Biochemist: The target is a SiaC family regulatory phosphoprotein domain-containing protein from Pseudomonas, possibly just one domain of it: MDNFYIEATATSPEVDFRFDQHLLSMKGESYPENAAAFYAPIVQQLRAFLDAKEGATITANIALAYFNSSSTKMLFSIFDALDQSAEAGNRIEVNWYYEEEDETIFEFGEELKADFTSIIFNDHPVTT

The starting design is a 63-residue minibinder: PRFNLTAEEARARMRAILDAGDSSDRGRKEVVRMALEYGPDDDAFWEEGRQILRELRRIRAAQ

The two are predicted to dock like this:
Amino acid sequence: MDNFYIEATATSPEVDFRFDQHLLSMKGESYPENAAAFYAPIVQQLRAFLDAKEGATITANIALAYFNSSSTKMLFSIFDALDQSAEAGNRIEVNWYYEEEDETIFEFGEELKADFTSIIFNDHPVTT
Amino acid sequence: PRFNLTAEEARARMRAILDAGDSSDRGRKEVVRMALEYGPDDDAFWEEGRQILRELRRIRAAQ
Repeated sequence: MDNFYIEATATSPEVDFRFDQHLLSMKGESYPENAAAFYAPIVQQLRAFLDAKEGATITANIALAYFNSSSTKMLFSIFDALDQSAEAGNRIEVNWYYEEEDETIFEFGEELKADFTSIIFNDHPVTT
Repeated sequence: PRFNLTAEEARARMRAILDAGDSSDRGRKEVVRMALEYGPDDDAFWEEGRQILRELRRIRAAQ
């Protein structure tokens, strides 16, 4: 399937799914006016890609400097898809990037880690 | 649909998982999947599911 790209805006992240390289990336800030509409094609593409994989290694780099509560639902959907793929026998490595002083982003990462136990979840505190 | 339940039946099932203290991976993942199935159009359902997951995490940490 073709690689999938969404350019970042002021309110929505860059999405760069390099399916040919098994490399998934989301970067920026996420507070779109309609989170369901923004994320629906992202989740659909992600699920289609993951469902076609068996015994693969997939890396997801997530660097969201901010996200609102409606984006939180969608992030859970993304992580559920990754976790189901890991349960099915793929190796899913997630790199979670957050500003070192941002307790909110760190704590949400801990929530994801606790709820999606089949993925390999790596914390990456960063300083700017 | 992943589940053949009404939203009220799904709430009751998530609550039952919490009431039993089932903080296993299976119990938590069932709550996650129900919250994701019934929560996109129902913010109260979503927040209830997420609160149940927080409580299950606290139960697991106490073990």

How does it sit?

Structural biologist: All the structures and outcomes we discuss are computed, not measured. The binder's second and third helices face the target. Binder L36 and W46 meet around target F76, while binder V32 lies against target D115 and F116. Binder K29, R33 and R50 form salt bridges with target acids, and binder D43 pairs with target K73. Each candidate adds a mutation to the baseline, the best design so far.

Biochemist: Would you expect L36P to destabilise the complex?

Structural biologist: Yes, it is likely destabilised. In helix 2, leucine covers target F76, S77 and D80; with proline, no reliable pose emerges. Proline probably sacrifices that packing and distorts the helix.

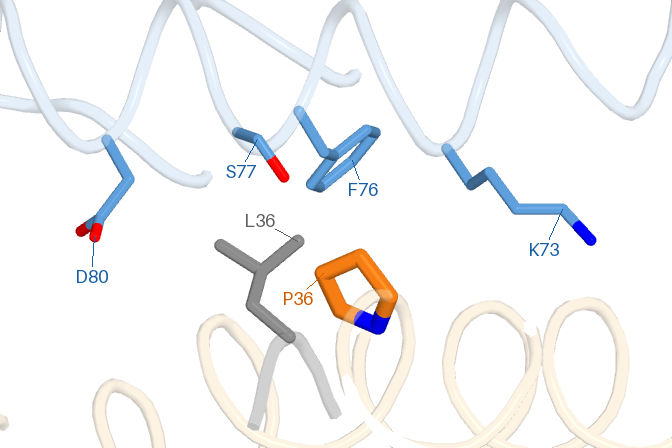
L36P beside target K73, F76, S77 and D80, with the old side chain gray, the new orange and target residues blue. Only one of the repeated predictions is pictured each time, with dashes for its possible hydrogen bonds; only those that persist from model to model count as bonds in the text.

Biochemist: Is binding lost with L36Q?

Structural biologist: Yes, predicted binding declines sharply, and the binder's placement becomes uncertain. Glutamine suits helices, so the likely problem is a polar amide replacing the hydrocarbon against target F76.

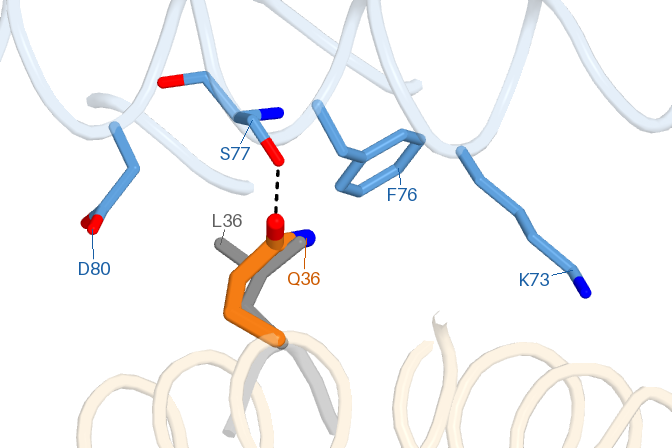
L36Q with target K73, F76, S77 and D80.

Biochemist: Is K29R something I'd regret ordering?

Structural biologist: Not really; predicted binding is about the same, so the baseline stays. Either positive side chain reaches from helix 2 to pair with target D83 and E87 and hydrogen-bond to S118.

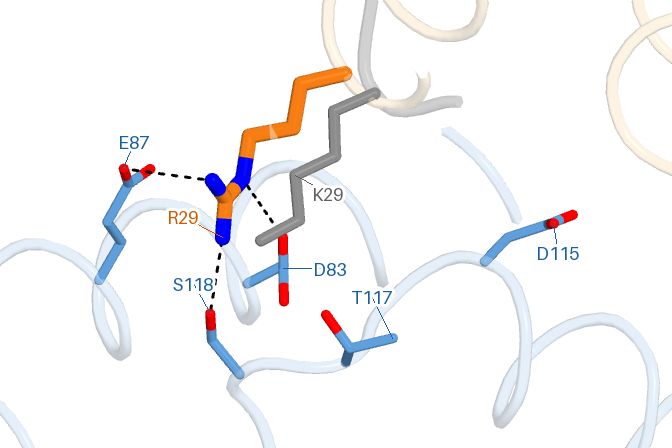
K29R among target D83, E87 and S118.

Biochemist: Would R2L loosen the binder's hold?

Structural biologist: No, the modelled hold is essentially unchanged. This loop arginine only grazes target D80 and Q84, so little seems lost when leucine makes no lasting contact.

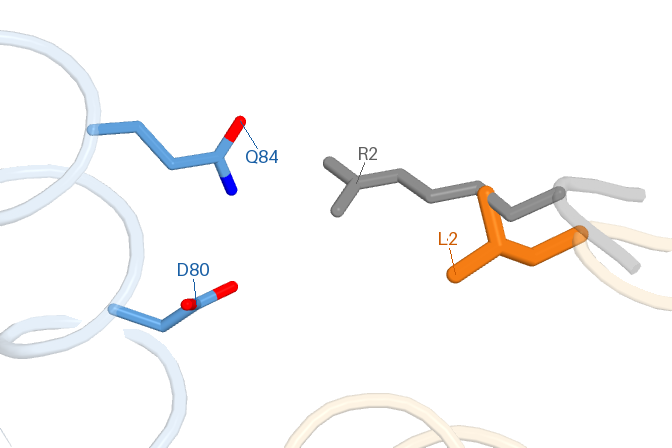
R2L near target D80 and Q84.

Biochemist: Should I expect L36E to leave binding intact, or change it?

Structural biologist: Expect a change for the worse. The binder adopts a different pose, where glutamate pairs with target R47 and hydrogen-bonds to S77. Packing against target F76 disappears, and the nearby D80 may repel the new acid from the original position.

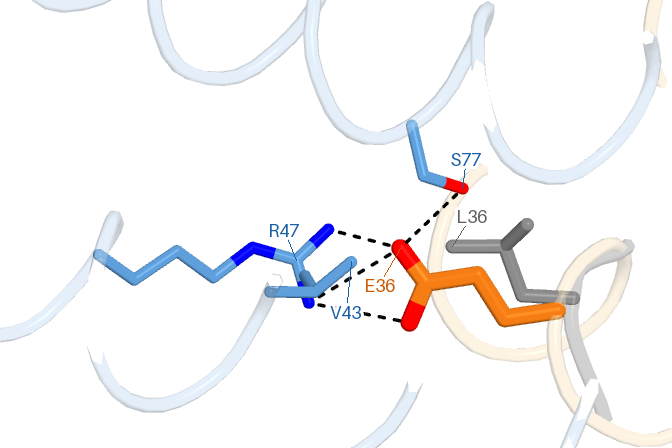
L36E with target V43, R47 and S77, the old binder overlaid on the new pose.

Biochemist: Would R26A destabilise the complex?

Structural biologist: No, stability likely stays the same. Although this position is on helix 2, neither arginine nor alanine consistently reaches the target.

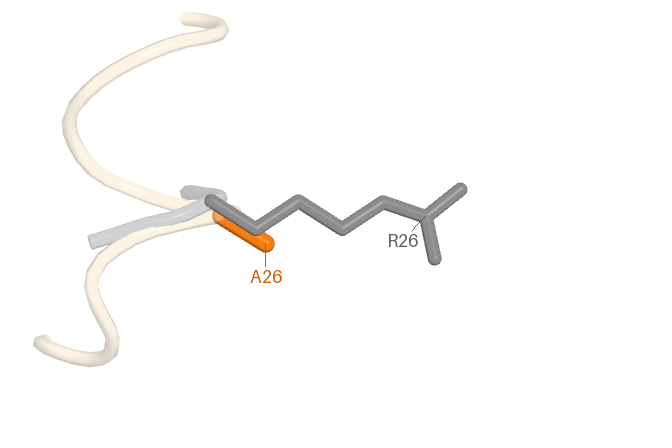
R26A, with no target residue close enough to draw.

Biochemist: Is binding lost with W46H?

Structural biologist: Yes, predicted binding falls steeply, leaving no dependable pose. The helix 3 tryptophan rests against target K73 and F76. The smaller, more polar histidine probably cannot replace that broad surface.

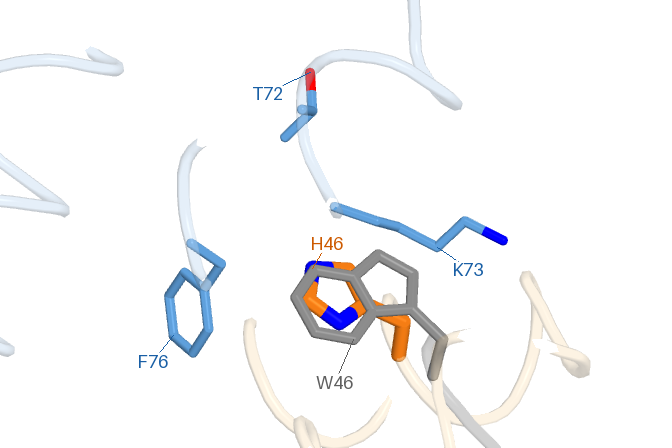
W46H beside target T72, K73 and F76.

Biochemist: Would I regret ordering L36R?

Structural biologist: Probably; predicted binding gets much worse, and the binder cannot be placed reliably. Arginine could in principle pair with target D80, but the substitutions here collectively suggest that nonpolar packing on target F76 matters more.

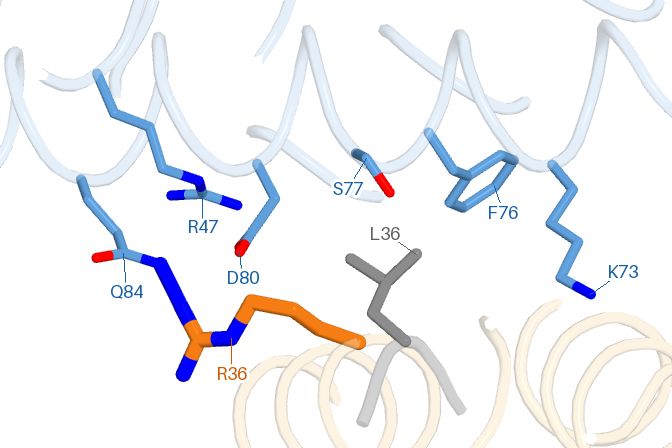
L36R amid target R47, F76, S77 and D80.

Biochemist: Would you expect D25T to loosen the hold?

Structural biologist: Yes, the predicted hold loosens. This helix 2 aspartate packs against and hydrogen-bonds to target T117, which threonine merely brushes. Target D115 loses packing from binder L53 but gains a salt bridge with binder R57. The T117 hydrogen bond also vanishes harmlessly with R2L, so its loss alone is an incomplete explanation.

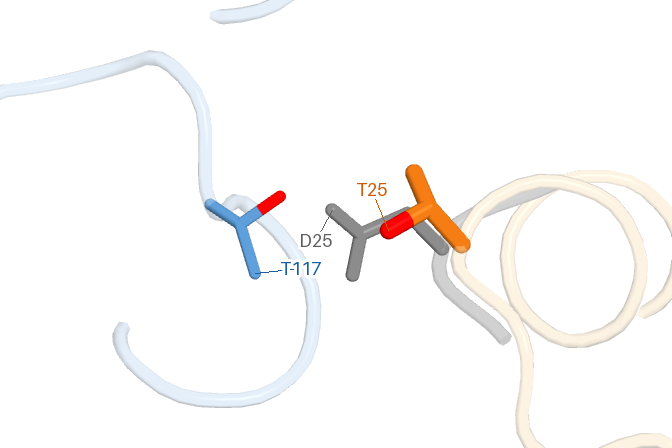
D25T next to target T117.

Biochemist: Does R2S leave binding intact, or change it?

Structural biologist: It likely leaves it intact. Serine gives up the faint contacts with target D80 and Q84. Binder R28, K29 and R33 also shed polar contacts, at no apparent cost.

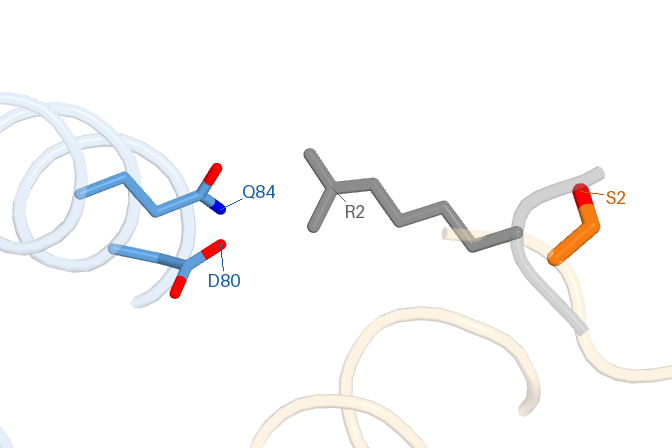
R2S near target D80 and Q84.

Biochemist: Would you expect R50Y to destabilise the complex?

Structural biologist: No, it is likely stabilised, and this candidate becomes the baseline. The helix 3 arginine forms a salt bridge with target E111. Tyrosine instead hydrogen-bonds to E111 and packs against both it and target F76, plausibly extending the nonpolar patch while keeping a polar partner. Binder R28 and R33 also gain salt bridges, to target D115 and D83 respectively.

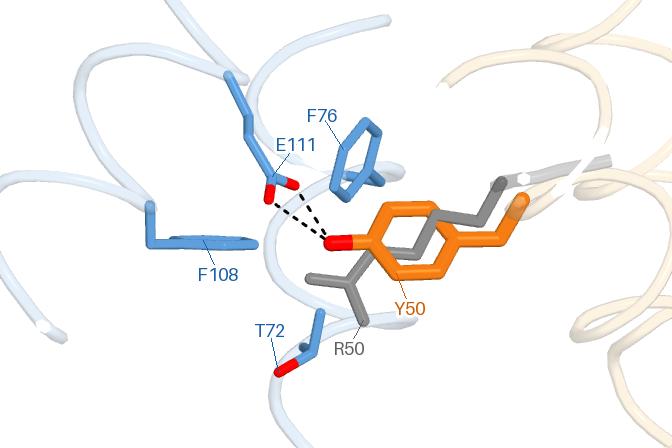
R50Y among target T72, F76, F108 and E111.

Biochemist: Is binding lost with A16S?

Structural biologist: No, it's predicted to be preserved. Neither residue at this helix 1 position keeps contact with the target.

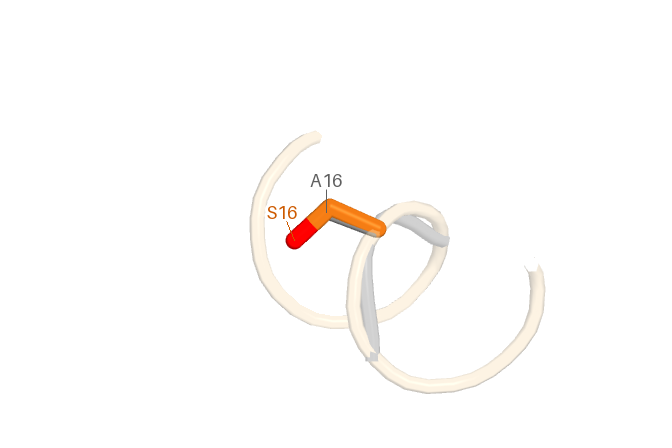
A16S, with no target residue in drawing range.

Biochemist: Is Y50N something I'd regret ordering?

Structural biologist: Probably; modelled binding gets worse, so tyrosine stays. Asparagine scarcely reaches target F76 and loses E111, while binder R28 loses its bridge to target D115. A short polar group apparently cannot substitute for the ring's surface and reach.

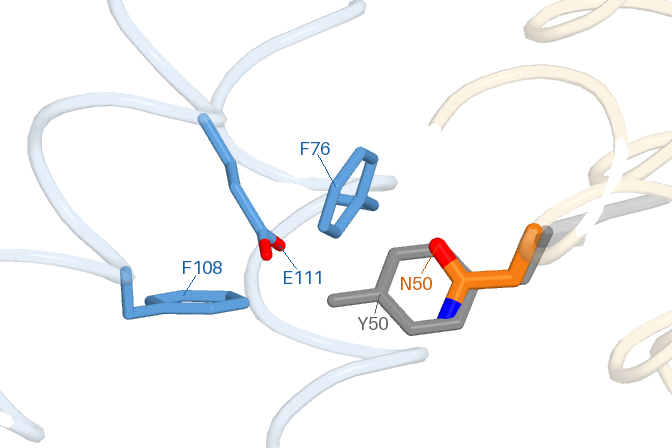
Y50N with target F76, F108 and E111.

Biochemist: Would L53T loosen the hold?

Structural biologist: No, it tightens the predicted hold and joins R50Y in the baseline. In helix 3, leucine lies against target F76 and D115; threonine instead hydrogen-bonds to D115, and a hydroxyl plausibly suits that carboxylate better. Binder R54 also gains a salt bridge with target E111, although binder D25 loses its hydrogen bond to target T117.

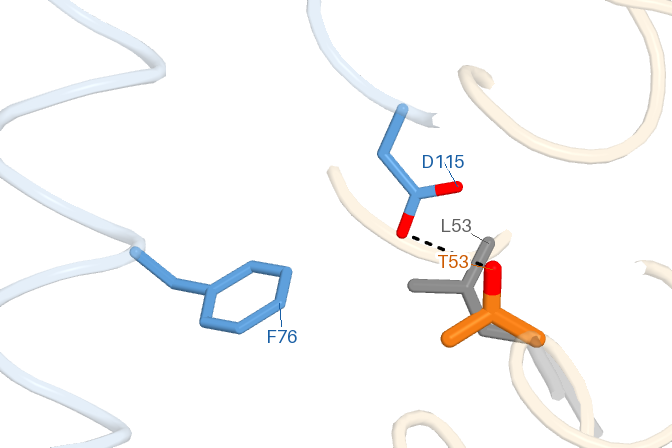
L53T beside target F76 and D115.

Biochemist: On this baseline, should R2L leave binding intact, or change it?

Structural biologist: Expect it to stay intact. Arginine and leucine both just skim target Q84, consistent with a peripheral role.

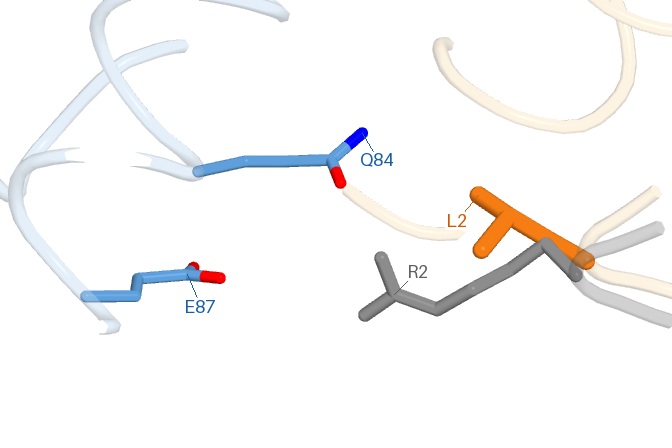
R2L near target Q84 and E87.

Biochemist: Would I17R destabilise the complex?

Structural biologist: No, stability likely stays the same. Neither side chain engages the target from helix 1, and new packing between binder R33 and target D80 brings no evident benefit.

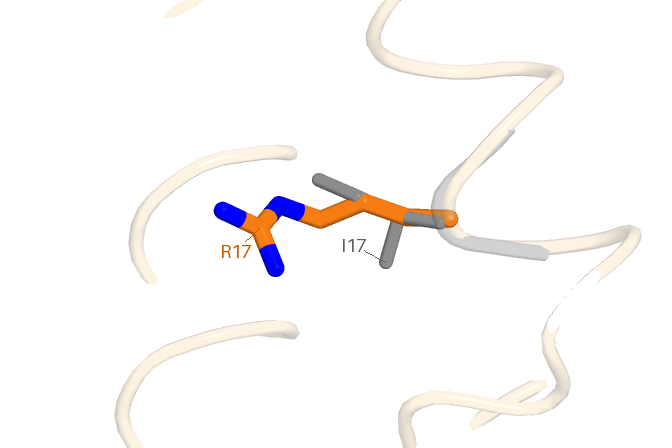
I17R, with no target residue near enough to show.

Biochemist: Is binding lost with P40E?

Structural biologist: No, predicted binding improves greatly, and the mutation enters the baseline. At the end of helix 2, proline hardly meets target K73, whereas glutamate hydrogen-bonds to it through the binder's backbone. Removing proline may let that backbone settle better; the negative charge might also suit the lysine.

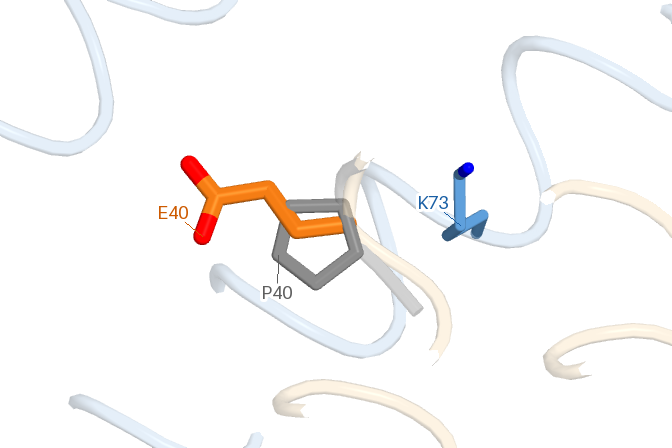
P40E beside target K73.

Biochemist: Would I regret ordering E40Q?

Structural biologist: Not really; computed binding is about the same, and E40 stays. Glutamine is neutral and only brushes target K73, so neither the charge nor that hydrogen bond seems essential. The earlier gain more plausibly comes from replacing proline.

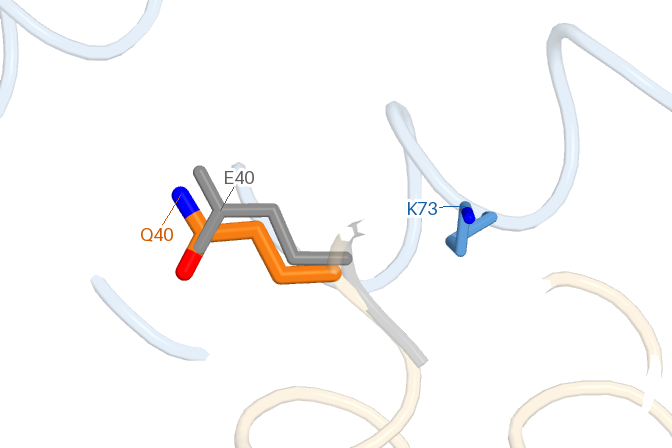
E40Q beside target K73.

Biochemist: Which design is best overall?

Structural biologist: The one carrying P40E, R50Y and L53T: PRFNLTAEEARARMRAILDAGDSSDRGRKEVVRMALEYGEDDDAFWEEGYQITRELRRIRAAQ

It has a confidently modelled interface and is predicted to bind far better than the start.

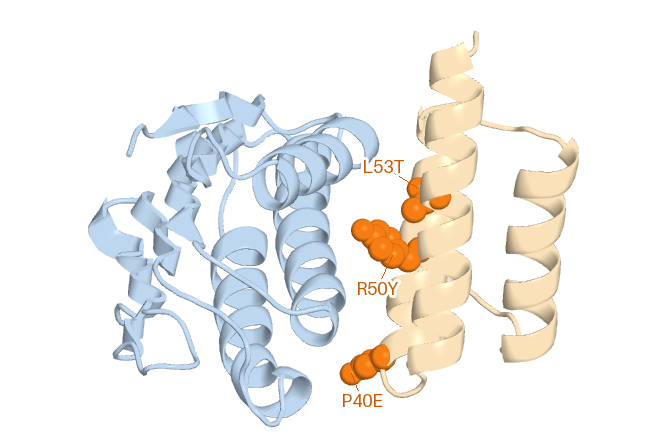
The final complex, with the target pale blue, the binder pale orange, and the P40E, R50Y and L53T side chains as orange spheres.

Biochemist: So what does this target want from a binder?

Structural biologist: The predictions favor nonpolar packing around target F76, bordered by polar partners. On the binder, that means leucine at 36, tryptophan at 46, and a tyrosine at 50 that also hydrogen-bonds to target E111. Threonine at 53 suits target D115, and aspartate is preferred over threonine at 25.

Binder position 29 takes lysine or arginine opposite target D83 and E87. Binder R28, R33, R54 and R57 also meet target acids, D43 pairs with target K73, and binder V32 adds packing, though no candidate tests these directly. Binder positions 2, 16, 17 and 26 tolerate the changes tried.

The predictions argue against proline at 36 or 40, polar or charged residues at 36, and small polar replacements for the large rings at 46 and 50.